Designing a nanobody against a bacterial TIGR04076 family protein

A phenylalanine is the lone aromatic residue at this site on the target, a bacterial TIGR04076 family protein. Much of the rest is charged, with lysines and an arginine among acidic residues.

Target sequence: MDIVVTVKEIRGHCPTHKVGDSFTLKAGYQLVSDIPVCMHGLAALMPFYNALCVSEPAHWGLDGKKDKSKAYIQCPDPFDCTGGGTVIFEISKQ

Starting nanobody (VHH): EVQLVESGGGLVQAGGSLRLSCVASGITDDIDTEAWYRQPPGNERDWVATILDDRTYYADSVKGRFTVSRDNAKNTLYLQMNSLEPEDTATYYCWDSDDSIWGQGTLVTVSS

A model of the two together, with the target as the first chain:
Amino acid sequence: MDIVVTVKEIRGHCPTHKVGDSFTLKAGYQLVSDIPVCMHGLAALMPFYNALCVSEPAHWGLDGKKDKSKAYIQCPDPFDCTGGGTVIFEISKQ
Amino acid sequence: EVQLVESGGGLVQAGGSLRLSCVASGITDDIDTEAWYRQPPGNERDWVATILDDRTYYADSVKGRFTVSRDNAKNTLYLQMNSLEPEDTATYYCWDSDDSIWGQGTLVTVSS
Repeated sequence: MDIVVTVKEIRGHCPTHKVGDSFTLKAGYQLVSDIPVCMHGLAALMPFYNALCVSEPAHWGLDGKKDKSKAYIQCPDPFDCTGGGTVIFEISKQ
Repeated sequence: EVQLVESGGGLVQAGGSLRLSCVASGITDDIDTEAWYRQPPGNERDWVATILDDRTYYADSVKGRFTVSRDNAKNTLYLQMNSLEPEDTATYYCWDSDDSIWGQGTLVTVSS
């Protein structure tokens, strides 16, 4: 089961990511990416990526309003407080 | 298929104002999250403003000068740009996060 992560939205500025960036968490233990991946953003994904392989996003309260099969997680940078950048990741199973 | 068309760009003097529009067409569900980005000549696309339901967020460089709003009856996103500066010169794009789609862009040139 593979998890595809897409950068859906950025509020502020992210030094690593742009909207539309994508990378894959394969086989439950491999990060596969043609682009740099932010370590802080990756850390936000760590609690959930294996759980999302075996359960629906709604079980974790992360499901999309329009597409319940997708999950959404933000990076740890709260733009309103830091002035940096908040990245919203869209997560889908393959 | 959803399409976004920006309009309202043009040449304006520093200190002036412009209002950009982004019309969504096609078959759409309710749109919760839309944003404006801009690409200055020779640079990467930078975030400008986001509207999420009834909440708005702005880049520090435009806060207090720009206002994002949405008219749901017309499926139109607006960006009111006041007190324009030469550094605001860019191609402005609207972004529909729900459908993962960009507009074609509208050029804003601010002269001193």

All structures and binding effects described here are computed, and none has been measured. Numbering is sequential along each chain and follows no antibody scheme. Each variant is made from the best design so far and compared with it, and its replacements are carried forward only where stated.

1. What does S100Q in the binder's CDR3 do? Computed binding goes up, and the replacement is kept. The starting design has no reliable placement on the target, whereas this variant settles with Q100 grazing target T6, V7, K8 and G20. Glutamine's longer reach may help, though such light contacts explain little.

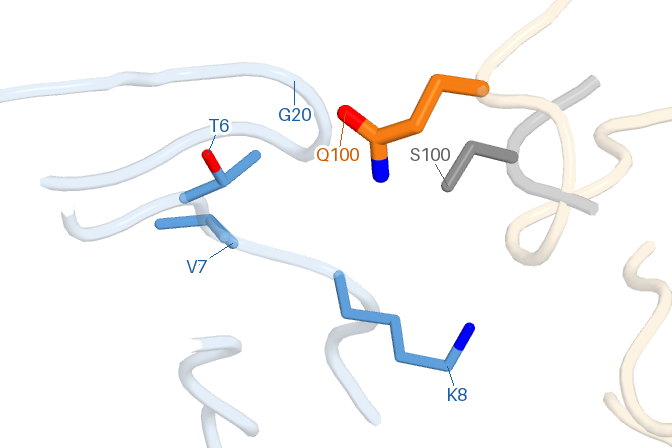
S100Q is shown beside target T6, V7, K8 and G20, with the old side chain gray, the new one orange and target residues blue. The close-ups each come from a single predicted structure, whose polar contacts are dashed; the text follows the consensus of the predictions, so the two can differ.

2. What follows from D30Y in CDR1 together with Y57W in CDR2? The pair raises computed binding, and both are carried forward. Binder position 30 keeps its backbone hydrogen bond to target K66 and now also rests against that lysine. Tryptophan lies against target R11 as tyrosine did, and binder Q100 gains a hydrogen bond to the backbone of target K8. Aromatic rings suit long lysine and arginine side chains, but neither replacement can be credited alone.

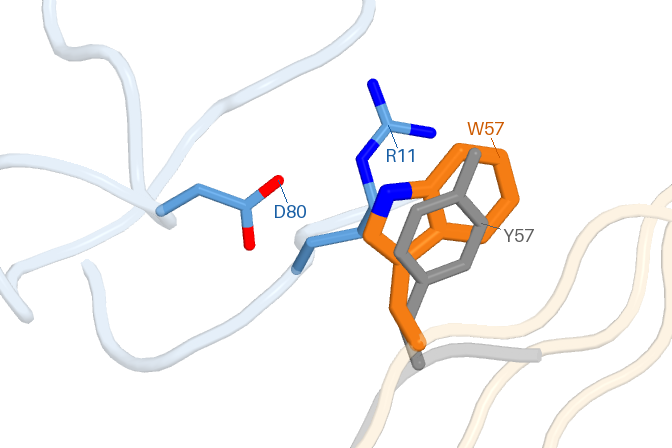
Y57W is shown with target R11 and D80.

3. How do T33S in CDR1 and S97G in CDR3 fare together? Computed binding rises, making this the best design so far. S33 hydrogen-bonds to target E9, which threonine only brushed, while G97 gives up serine's hydrogen bonds and packing with target K8. Binder D32 gains a salt bridge to K8, and binder T50 and W95 settle against target E9 and G20, respectively. Binder E44 loses its salt bridge to target K18, and binder Q100 its bond to K8. The smaller side chains may let their neighbors fit better.

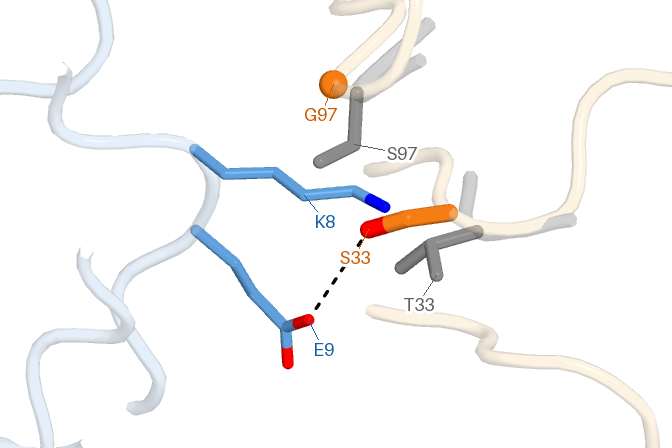
S97G and T33S appear with target K8 and E9.

4. What happens with Y58I in CDR2 and D98Q in CDR3? Computed binding goes down sharply. Either residue at 58 only skims target F79, but D98 formed salt bridges with target K8 and K66, and neutral glutamine holds no lasting contact. Binder D29 and Y30 also lose contacts with K66, as does binder T50 with target E9. The missing charge is the likelier cause, although this variant does not isolate it.

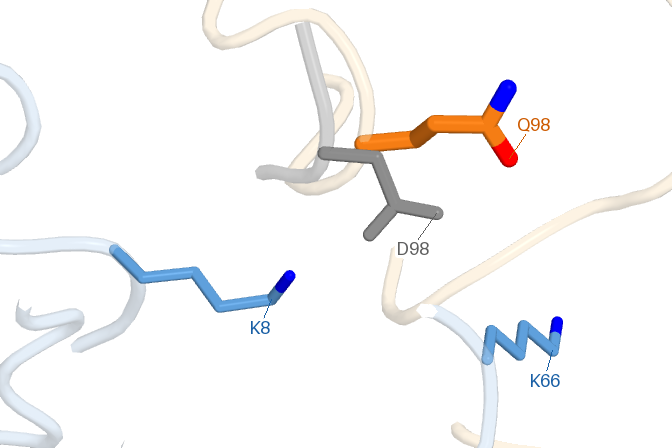
D98Q is drawn with target K8 and K66.

5. What is the effect of Q100T? Computed binding falls steeply. Glutamine lay against target T6, and with threonine the nanobody has no reliable placement. Serine behaved similarly, which suggests that short hydroxyl side chains lack the reach needed here.

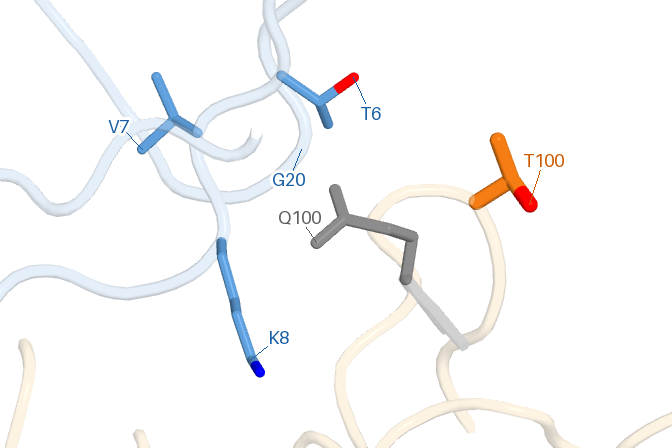
Q100T is laid onto the earlier design's pose beside target T6, V7, K8 and G20.

6. What if W57Y and G97S restore two starting residues? Computed binding goes down. In the best design so far, W57 lies against target R11 and F79 and hydrogen-bonds to target D80; tyrosine keeps only R11. S97 regains contact with target K8, but binder D32 loses its salt bridge there, and binder T50 and W95 lose their packing against target E9 and G20. Either replacement could contribute.

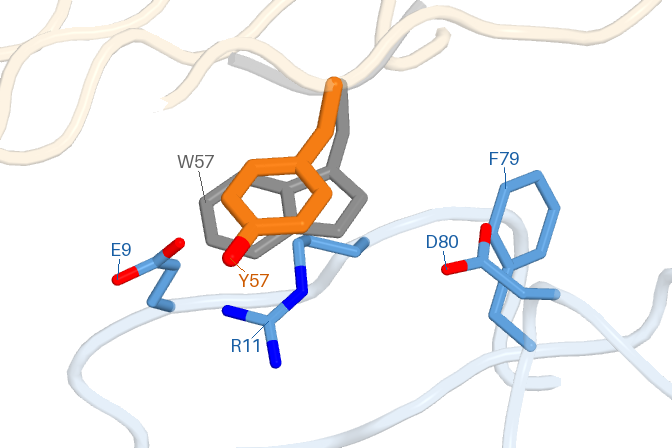
W57Y appears with target E9, R11, F79 and D80.

7. How does the design respond to Y30F? The replacement lowers computed binding. The backbone hydrogen bond from position 30 to target K66 disappears, leaving no stable contact there, though binder E44 regains its salt bridge to target K18. Since only a hydroxyl is removed, the effect on the backbone is probably indirect. Aspartate also supported that bond, so a polar side chain may help position the loop.

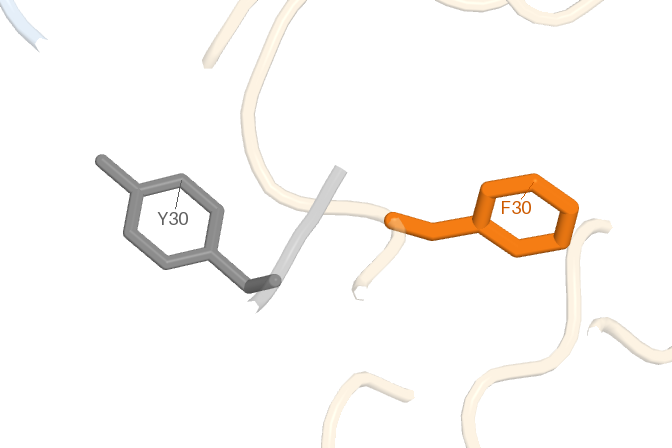
Y30F is shown with the old binder laid onto the new pose and no target residue near enough to draw.

8. What comes of combining Y30E with Q100T? There is a large drop in computed binding. Y30 bonded to target K66 and Q100 touched target T6, whereas this variant cannot be placed with confidence. Q100T did the same alone, so the glutamate's own effect is unknown.

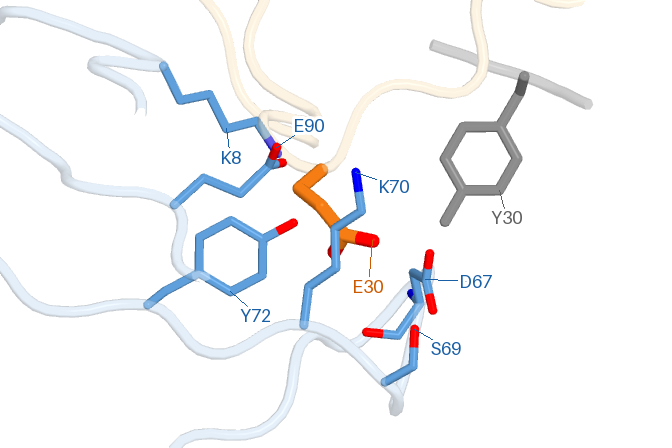
Y30E is laid onto the earlier design's pose near target K8, D67, S69, K70, Y72 and E90.

9. What does D98Y do on its own? Computed binding drops far. Tyrosine finds no steady partner, the salt bridges to target K8 and K66 vanish, and binder D29 leaves K66. New links from binder E44 to target K18 and binder Q100 to target E90 do not compensate. Together with variant 4, this suggests that the two lysines favor a negative charge at 98.

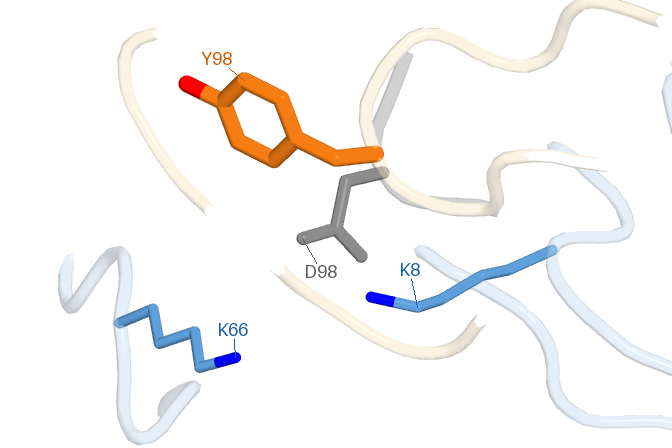
D98Y is shown with target K8 and K66.

10. Where do D29E and Y30F in CDR1 take the design? Computed binding declines. D29's packing and Y30's backbone bond, both with target K66, give way to no stable contact, while binder E44 pairs with target K18. Y30F was already unfavorable alone, so the role of the longer acid is unclear.

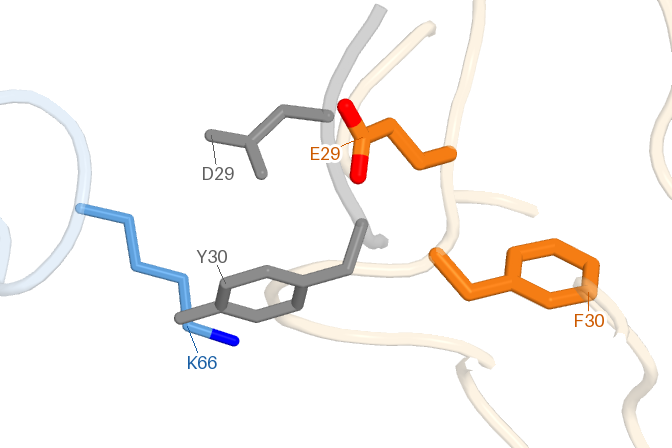
Y30F and D29E are drawn with target K66.

11. What results from L52H in CDR2? Computed binding goes up, and H52 is carried forward. Leucine hardly reached target E9, whereas histidine lies against it and forms a hydrogen bond. Binder T50 also gains a hydrogen bond to the backbone of target I10. A polar ring plausibly suits the glutamate better than a hydrocarbon side chain does.

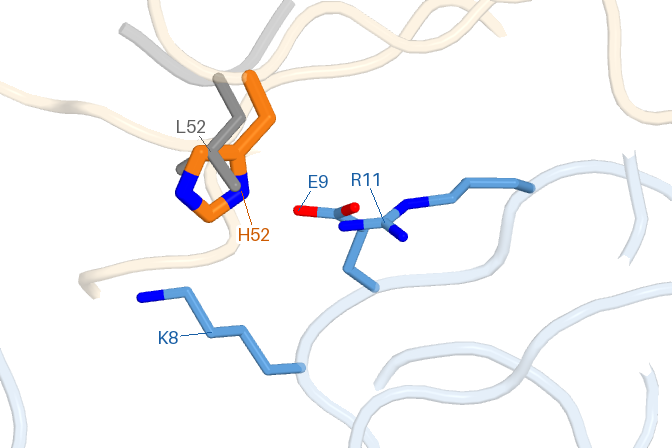
L52H appears beside target K8, E9 and R11.

12. How does W57G fare? It sends computed binding sharply down. Tryptophan's contacts with target R11, F79 and D80 shrink to a faint touch on R11. Binder T50 loses its bond to target I10, and binder H52 its packing against target E9, so the large ring may also steady the rest of CDR2.

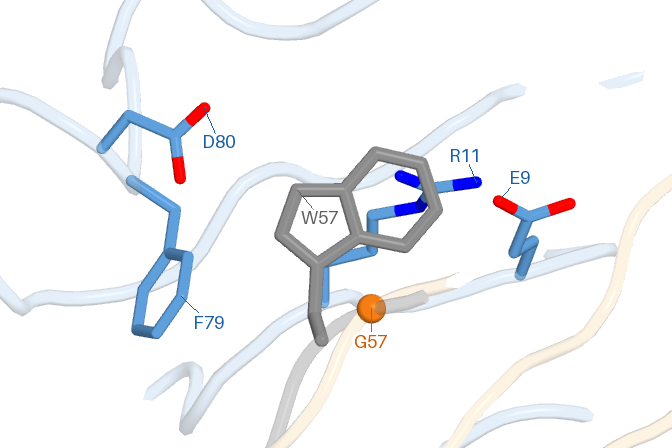
W57G is drawn with target E9, R11, F79 and D80.

13. What happens with S33N? Computed binding falls a long way. Asparagine hydrogen-bonds to target E9 as serine did, but other binder residues suffer: D32 loses its salt bridge to target K8, T50 its bond to target I10, and H52 its packing against E9. The extra bulk probably disturbs the surrounding fit.

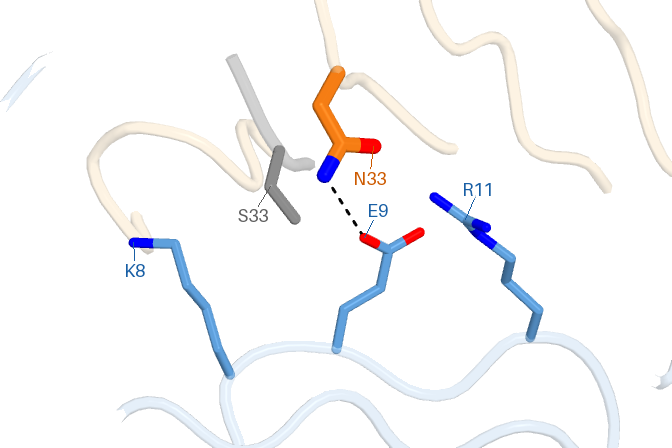
S33N is shown with target K8, E9 and R11.

14. What about S33Y together with W57Y? Computed binding goes down steeply. Y33 keeps the bond to target E9 and presses against both E9 and target K8, while Y57 retains target R11 but loses F79 and D80. Binder D32 switches from K8 to target K65, and binder Y37 and T50 lose contacts with target V19 and I10. Crowding at 33 is plausible, but cannot be separated from the change at 57.

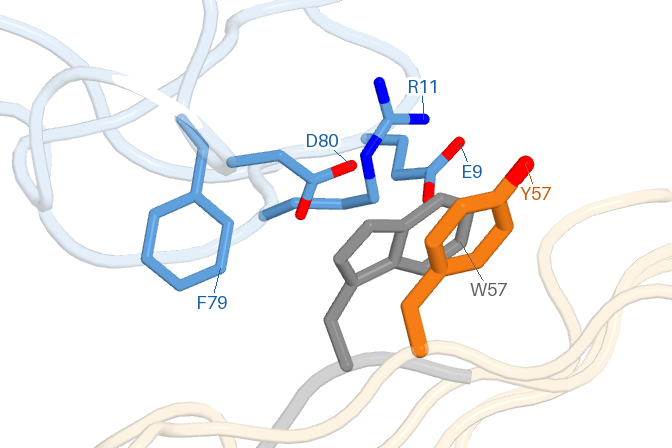
W57Y is shown beside target E9, R11, F79 and D80.

15. What does D32M in CDR1 bring? A fall in computed binding follows. Methionine lies along target K66, as aspartate did, and along K65, but cannot form the salt bridge to target K8. Binder D29 and T50 also lose contacts with target K66 and I10. Charge pairing seems worth more here than added packing.

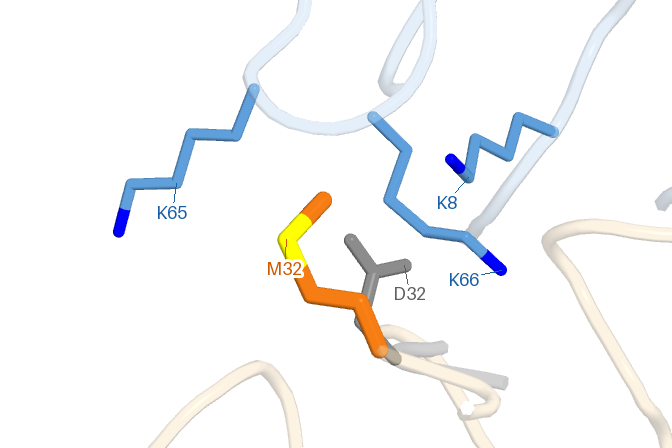
D32M appears with target K8, K65 and K66.

16. How does Y58W turn out? Computed binding stays about level, and the replacement is not kept. Both rings merely graze target F79, and new packing of binder T50 against target R11 makes no evident difference.

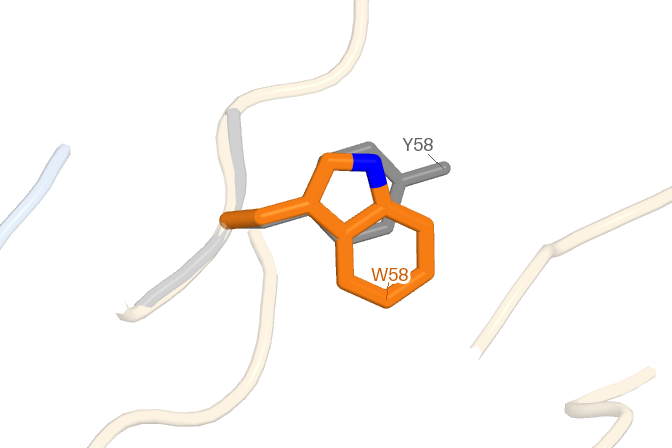
Y58W is shown with no target residue near enough to draw.

17. What is the effect of T50W in CDR2 with Q100W in CDR3? Computed binding drops heavily. W50 covers target K8, E9, I10 and V19 and hydrogen-bonds to E9, but lacks threonine's bond to the I10 backbone. W100 turns light touches on target T6, V7, K8, G20 and E90 into packing. Meanwhile, binder Y37 leaves V19, and binder W95 loses its hydrogen bond to the K8 backbone. Despite their added contacts, the two large rings may together prevent a close fit along the strand.

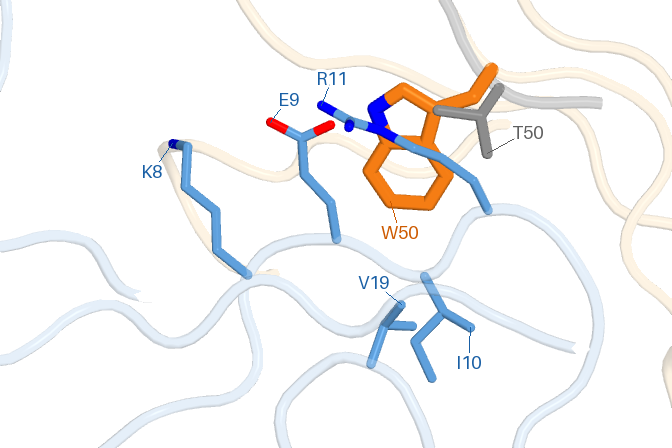
T50W is drawn with target K8, E9, I10, R11 and V19.

The best design overall is variant 11, which carries D30Y, T33S, L52H, Y57W, S97G and S100Q. Its computed binding is far above that of the start, and its interface is predicted with confidence.

Final sequence: EVQLVESGGGLVQAGGSLRLSCVASGITDYIDSEAWYRQPPGNERDWVATIHDDRTWYADSVKGRFTVSRDNAKNTLYLQMNSLEPEDTATYYCWDGDDQIWGQGTLVTVSS

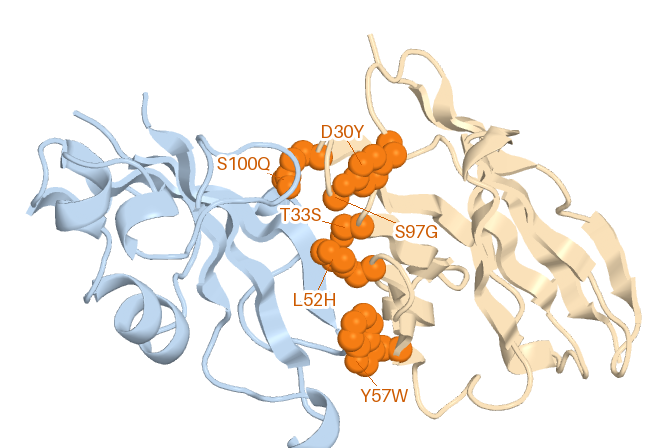
The final complex is shown with the target pale blue, the binder pale orange and the side chains that differ from the start as orange spheres.

The predictions favor a binder that meets the target's lysines with acids: D98 pairs with target K8 and K66, and D32 with K8. Binder D29 and Y30 also hold K66, with tyrosine preferred to phenylalanine at 30. Target E9 is best served by hydrogen-bond partners, a small serine at 33 and a histidine at 52. Target R11, F79 and D80 favor tryptophan at 57, which offers both a broad ring and a hydrogen-bond donor. Glutamine is preferred to serine or threonine at 100, while the support for glycine at 97 and threonine at 50 comes only from paired replacements. Binder Y37, W95 and W102 cover target V19, binder W47 lies against target R11, G12 and F79, and binder D53 pairs with target K65, though none of these is varied here.

The predictions argue against removing the charge at 32 or 98, shrinking 57, enlarging 33, or placing tryptophans at both 50 and 100. In these models, extra packing does not make up for displacing the binder's salt bridges and hydrogen bonds to the target strand from K8 to I10.